# Reading the interface of a minibinder against a Paracoccus thioesterase

The target is a thioesterase from Paracoccus. Its site for this binder is a stretch of strands flanked by loops and short helical segments.

Target sequence: MTNRPVPRQRRDYAAFEVIQTRWNDNDQYGHVYNVAYLELFDSAMNNWMLPRGMLRPDGGEPLAVVVENGCAYFRQIAYPDPVTIGLRLAQMGSSSLVLELGLFRADEDEESAQARFVLVCVDGESRRPVPFPEHQRQVLSSLRVDTAE

Starting binder: SNYTEQELRIVREILQVANNAIKEIISRAESGELRDVKMLESFYKYLEETYERQKKRVEENPEDKEAKKLLEERKELLKKLKEVIEKVKKEQ

Predicted complex (target, then binder):
Amino acid sequence: MTNRPVPRQRRDYAAFEVIQTRWNDNDQYGHVYNVAYLELFDSAMNNWMLPRGMLRPDGGEPLAVVVENGCAYFRQIAYPDPVTIGLRLAQMGSSSLVLELGLFRADEDEESAQARFVLVCVDGESRRPVPFPEHQRQVLSSLRVDTAE
Amino acid sequence: SNYTEQELRIVREILQVANNAIKEIISRAESGELRDVKMLESFYKYLEETYERQKKRVEENPEDKEAKKLLEERKELLKKLKEVIEKVKKEQ
């Protein structure tokens, strides 16, 4: 057996988004099925990024696109649980970044699932990698978490 | 026990999300789309348990009037949901 990731706590994240679970996300056993977790995580990233001037494909600015993701599941969740999703910046390069997300049932302190997303900043027209604009870098830097281990 | 502004926002948003879910459940039950009594009772139980936890958090921050309003709305919505469940039971 390979080593498994361990649940993180709320203090390990810099920002939080509250997401409503959806009626249609429950499987036949009454729990959110695994594919729906990715949708919840994606919603949290969009909800955090859009008001901050990112993910706008209207030209003039590059887009951050997901090129890789992975999830680990620790506990089940179900409609109608409220969900909070924590976000943290794990790595940031010139044109790439890694976000780590944690999904919590309501206000619980230990996450029920975690995800890792690799994003690349691309030009909206050519789709080639380009550096993140400075204002986007400043916004993304607010997701850094100072952890003493 | 002072919460940060982010923590207070999360408390209010959790309350709002749960209130929206209760409204959706009531609507589906009233339209006849959701008639499974066991499922409705399971939803009610989970929402009632969540209410008790959120009530404690709201009481820890009595100056947050918006959270108090949302908590009172939750109480009314749970009462209404219970009434709707009883109506569905009688139709079974």

On the target, Phe16, Val18 and Pro82 offer a nonpolar surface beside Gln20. Trp23, Tyr79 and Pro80 form another patch, while Asp81, Arg105, Asp107 and Asp109 supply charges. The 92-residue binder meets them mainly with its first two helices.

All structures here, and all verdicts on binding, are computed rather than measured. Each candidate is built on the best design so far, called the reference.

## 1. A18S

Does A18S strengthen binding to the target? Binder Ala18, on helix 1, only grazes target Pro82.

Yes, predicted binding strengthens, and the change is kept. Serine lightly brushes target Gln20 and Pro82, while binder Ala21 settles against Gln20 and binder Val17 leaves Pro82. The benefit may come from a small shift in how the helix sits.

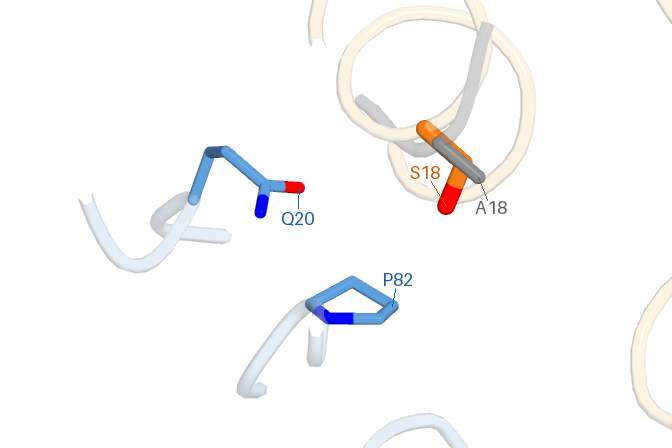
A18S beside target Gln20 and Pro82, with the old side chain gray, the new one orange and target residues blue. Only one of the repeated predictions is pictured each time, with dashes for its possible hydrogen bonds; a bond that most other predictions lack is treated as absent in the text.

## 2. I10M+R28W

Does I10M+R28W make the binder stickier? On helix 1, Ile10 rests against target Phe16 and Val18, and Arg28 against target Trp23.

No, it is predicted to be far less sticky. No reliable bound arrangement emerges, so contacts cannot tell us which change is responsible.

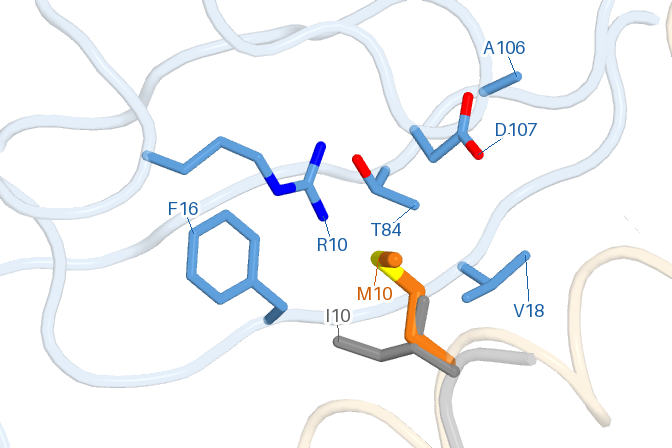
I10M, overlaid on the reference pose, near target Phe16, Val18 and Thr84.

## 3. I25V+F43V

Is I25V+F43V worth making? Binder Ile25 on helix 1 and Phe43 on helix 2 both cover target Tyr79 and Pro80, and Phe43 also reaches target Trp23.

Probably not; binding is predicted to fall steeply, with no dependable placement of the binder. Shrinking both side chains plausibly leaves this cluster of rings poorly covered.

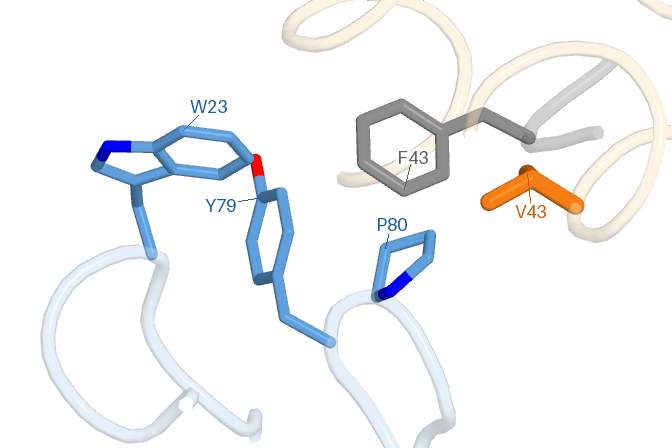
F43V with target Trp23, Tyr79 and Pro80.

## 4. A21S+L47I

What does A21S+L47I do to binding? Ala21 on helix 1 lies against target Gln20, and Leu47 on helix 2 against target Pro80.

It weakens predicted binding. Ser21 hydrogen-bonds to Gln20, Ile47 still meets Pro80, and binder Val17 regains target Pro82, so the contacts do not explain the loss. A new hydrogen bond need not repay the cost of stripping water from its partners.

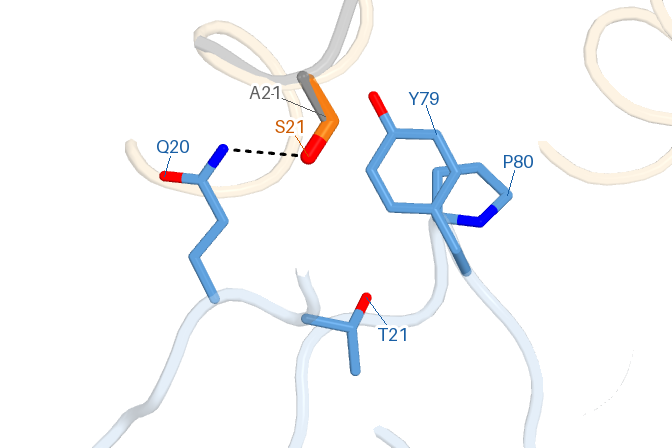
A21S with target Gln20, Thr21, Tyr79 and Pro80.

## 5. E24K+R57Q

How does E24K+R57Q bind compared with the reference? Glu24 on helix 1 hydrogen-bonds to target Tyr79, and Arg57 on helix 2 forms a salt bridge with target Asp107.

It is predicted to bind far more weakly, and its position on the target is uncertain. Neutral glutamine cannot keep the salt bridge, although the charge reversal at binder position 24 may also matter.

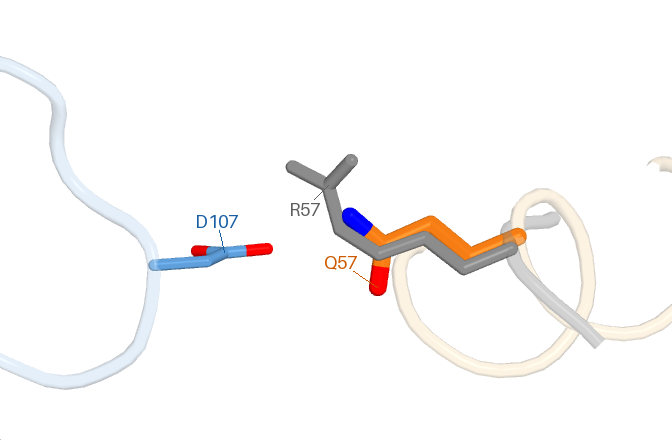
R57Q, overlaid on the reference pose, beside target Asp107.

## 6. I10V+Y46K

Does I10V+Y46K strengthen binding? Binder Ile10 touches target Phe16 and Val18. Tyr46, on helix 2, lies along target Pro80, Asp81 and Pro82, hydrogen-bonding to the aspartate.

Yes, modelled binding is stronger, and this candidate becomes the reference. Lys46 keeps Pro80 and forms a salt bridge with Asp81. Val10 keeps target Val18, and binder Gln6 gains a hydrogen bond to the backbone of target Ala14. Charge pairing, a closer fit of helix 1, or both could account for the gain.

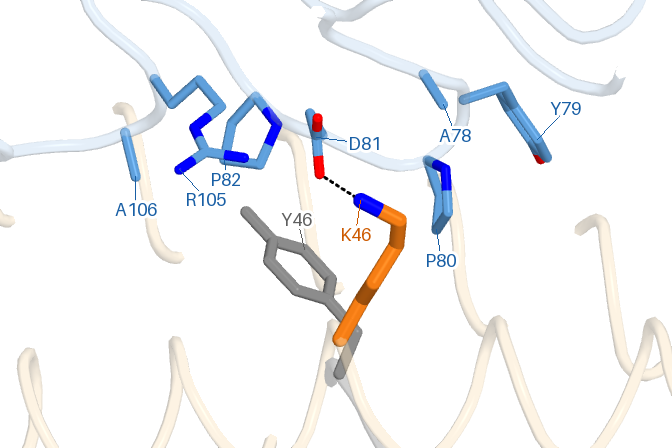
Y46K with target Pro80, Asp81, Pro82 and their neighbors.

## 7. V17L+R53N

Does V17L+R53N make the binder stickier? Val17 on helix 1 contacts target Val18 and Gln20, while Arg53 on helix 2 pairs with target Asp107.

No, it is computed to be much less sticky. Leu17 keeps the same partners, but Asn53 touches Asp107 without a salt bridge. Binder Ile14, Gln54 and Arg57 also lose interactions with that aspartate, suggesting that the network around it matters.

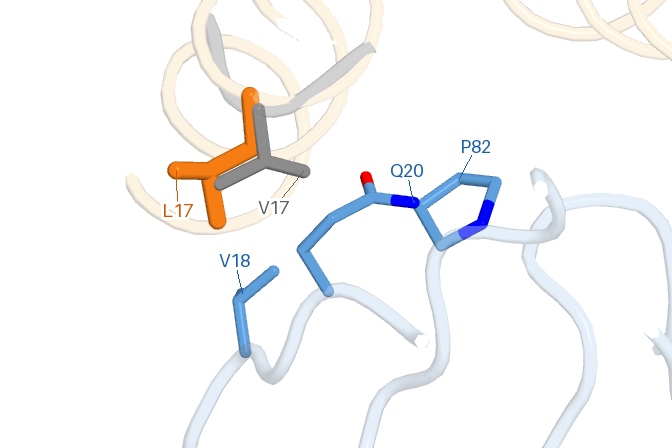
V17L with target Val18, Gln20 and Pro82.

## 8. E13D+K46R

Would E13D+K46R be worthwhile? Glu13 on helix 1 leans on target Val18, and binder Lys46 contacts target Pro80 and Asp81.

Probably, yes. A gain in binding is predicted, and both changes carry forward. Asp13 keeps Val18, while Arg46 retains both partners and adds target Ala78, despite nearing the positive target Arg105. Binder Glu49 now pairs with Arg105, perhaps offsetting that repulsion, and binder Arg57 hydrogen-bonds to the backbone of target Asp107. Arginine's reach may help, but the two changes are not separated here.

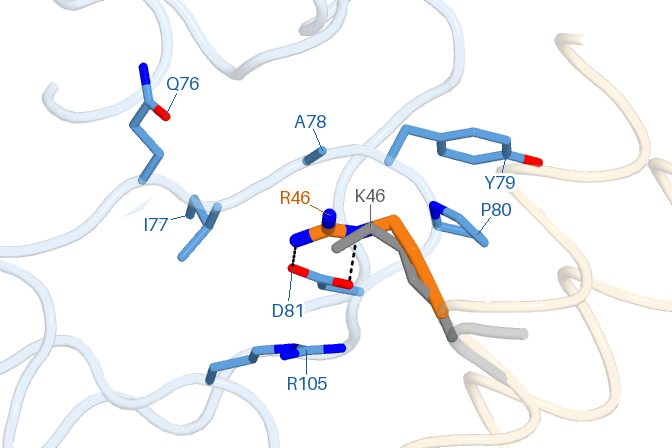
K46R with target Ala78, Pro80, Asp81 and Arg105.

## 9. A21V+E49K

What does A21V+E49K do to binding? Binder Ala21 sits against target Gln20, and Glu49 on helix 2 bridges to target Arg105.

It sharply weakens predicted binding, leaving no trustworthy model of the complex. Valine may crowd a tight spot, and lysine would turn attraction to Arg105 into repulsion. Either could contribute.

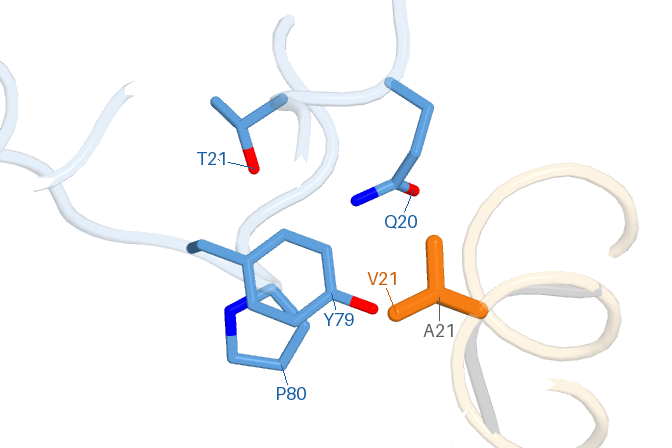
A21V, overlaid on the reference pose, near target Gln20, Tyr79 and Pro80.

## 10. I14L+Y51F

How does I14L+Y51F compare with the reference? Ile14 on helix 1 nestles among target Val18, Pro82, Ala106 and Asp107. Tyr51 on helix 2 has no lasting contact with the target.

It is predicted to bind more tightly and becomes the reference. Leu14 has the same partners and Phe51 still has none, so the contacts leave the gain unexplained. A subtler fit or better packing within the binder is possible.

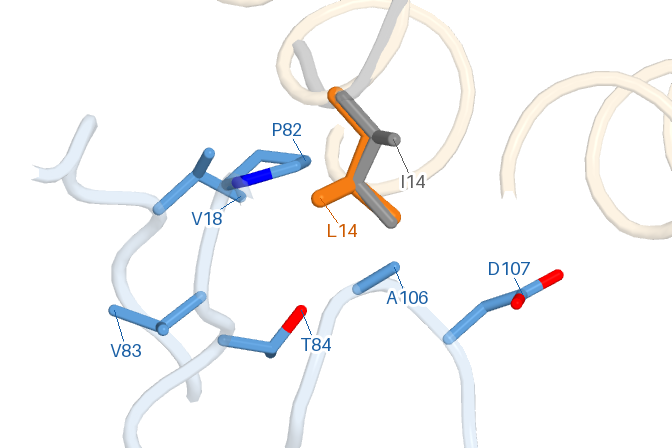
I14L with target Val18, Pro82, Ala106 and Asp107.

## 11. V10L

Does V10L strengthen binding? Binder Val10 now only skims target Arg10, Phe16, Val18 and Thr84.

No, predicted binding gets weaker. Leucine presses against Phe16 and Thr84, but binder Gln6 loses its hold on target residues 14 to 16, including its backbone hydrogen bonds. Binder Arg53 also approaches target Arg105, a like charge. The larger side chain may prop the start of helix 1 away from the strand.

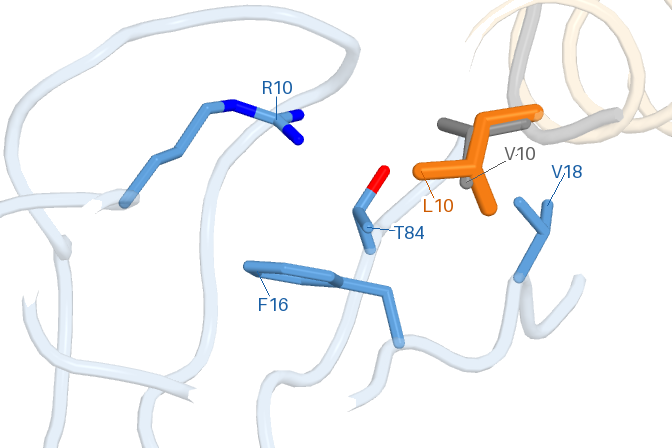
V10L with target Arg10, Phe16, Val18 and Thr84.

## 12. L34Q+R57E

Does L34Q+R57E make the binder stickier? Leu34, in the binder's loop, touches target Trp23. Binder Arg57 bridges to target Asp107 and Asp109 and hydrogen-bonds to the Asp107 backbone.

No, it is expected to be less sticky. Gln34 still meets Trp23, joined by binder Ile25, but Glu57 puts negative charge beside Asp107, and binder Gln6 loses its backbone bonds. Trading salt bridges for repulsion is a likely cause.

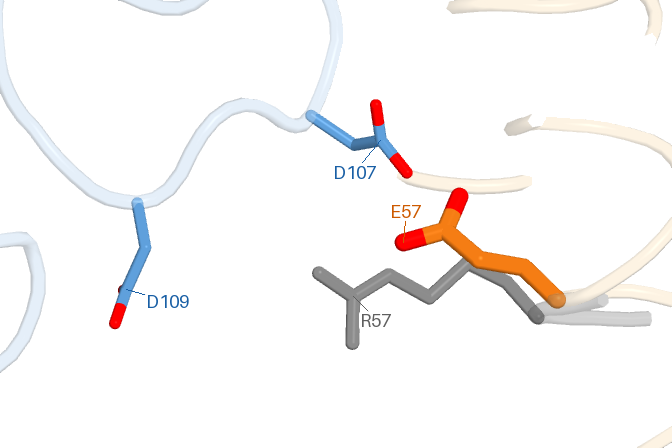
R57E with target Asp107 and Asp109.

## 13. R46Y

Is R46Y worth making? Binder Arg46 lies over target Ala78 and Pro80 and pairs with target Asp81.

Probably not; a large drop in binding is predicted. Tyrosine instead contacts target Arg105 and Ala106. Binder Met39 and Phe43 leave target Trp23, and Phe43 also leaves target Tyr79, although binder Glu24 and Met39 gain contacts on that loop. This lone change suggests that arginine helps position helix 2. Tyrosine reaches Asp81 in an earlier design, so its fit seems to depend on its surroundings.

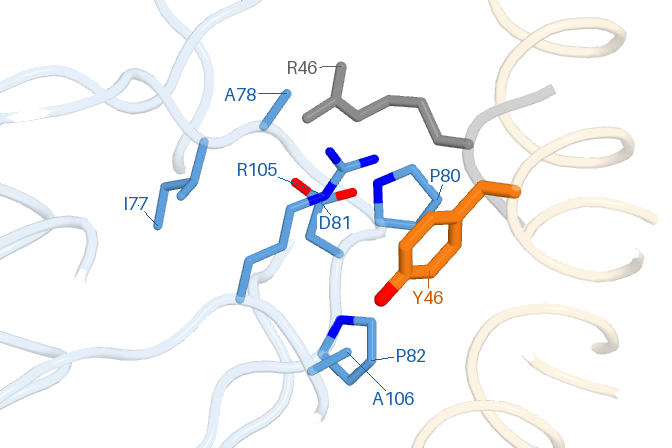
R46Y with target Ala78, Pro80, Asp81, Arg105 and Ala106.

## 14. E24K+R57A

What does E24K+R57A do to binding? Binder Glu24 now just brushes target Tyr79, while Arg57 engages target Asp107 and Asp109.

It weakens modelled binding. Neither new side chain holds a steady contact, and binder Arg28, Leu34 and Met39 all release target Trp23. Every replacement of Arg57 so far accompanies a loss, which points to its charge, though none is tested alone.

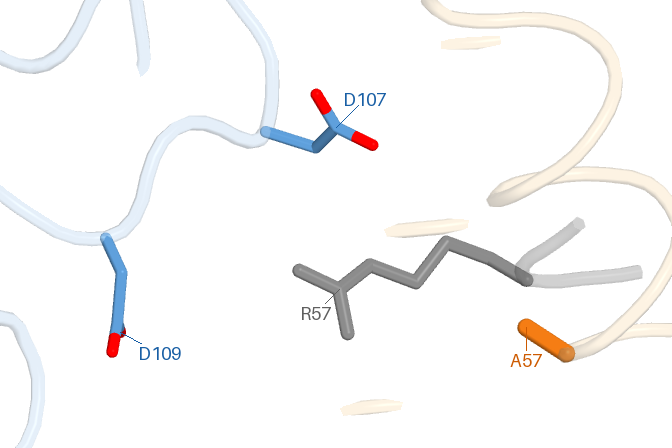
R57A with target Asp107 and Asp109.

## 15. Q6A+R46H

How does Q6A+R46H bind relative to the reference? Gln6 on helix 1 hydrogen-bonds to the backbone of target Ala14 and Phe16, and binder Arg46 engages target Ala78, Pro80 and Asp81.

It is predicted to bind much more weakly. Ala6 makes no stable contact, and His46 offers only a hydrogen bond to Asp81. Binder Thr50 leaves target Ala106, and binder Arg57 loses target Asp109. Both helices probably lose an anchor.

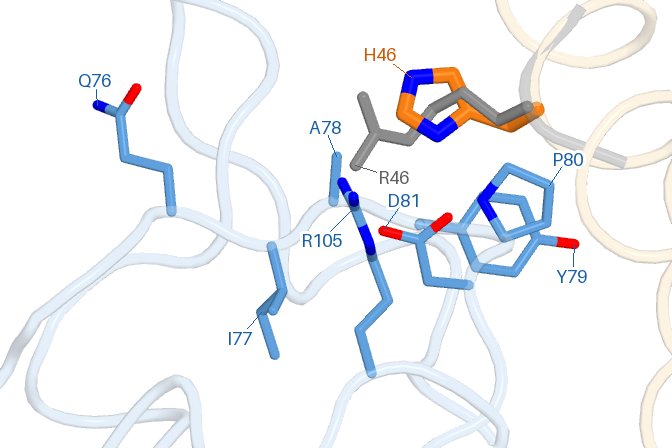
R46H with target Ala78, Pro80, Asp81 and Arg105.

## What does this target want?

The best design is candidate 10, predicted to bind far better than the start. It carries I10V+E13D+I14L+A18S+Y46R+Y51F.

Final binder: SNYTEQELRVVRDLLQVSNNAIKEIISRAESGELRDVKMLESFYKRLEETFERQKKRVEENPEDKEAKKLLEERKELLKKLKEVIEKVKKEQ

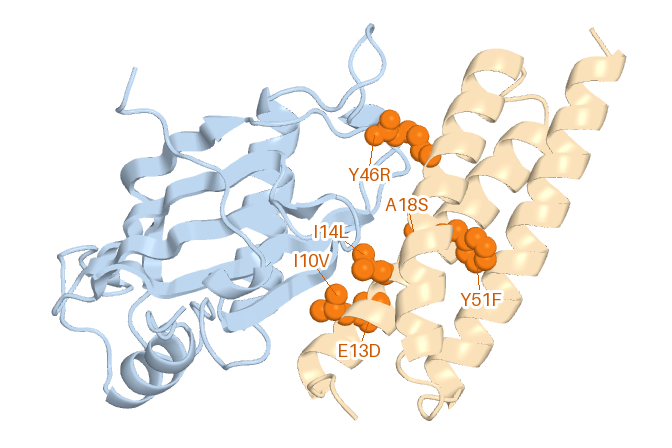
The final complex, with the target pale blue, the binder pale orange and side chains that differ from the start as orange spheres.

On binder helix 1, the predictions favor Gln6 and Arg9 bonding to the target's strand backbone, a compact valine at 10, and serine at 18. The best design also places Asp13, Leu14 and Val17 around target Val18, and a small Ala21 against target Gln20. Binder Ile25, Arg28, Leu34, Met39, Phe43 and Leu47 supply broad, mostly nonpolar cover for target Trp23, Tyr79 and Pro80.

On helix 2, the predictions favor complementary charges: Arg46 for target Asp81, Glu49 for target Arg105, and Arg53 and Arg57 for the target's acidic loop around Asp107.

They disfavor removing or reversing those charges, enlarging binder position 10, and shrinking positions 25 and 43 together. Replacing Gln6 or Ala21 also looks risky. Much of this rests on paired changes, so the clearest evidence concerns binder positions 10, 18 and 46, each tested alone.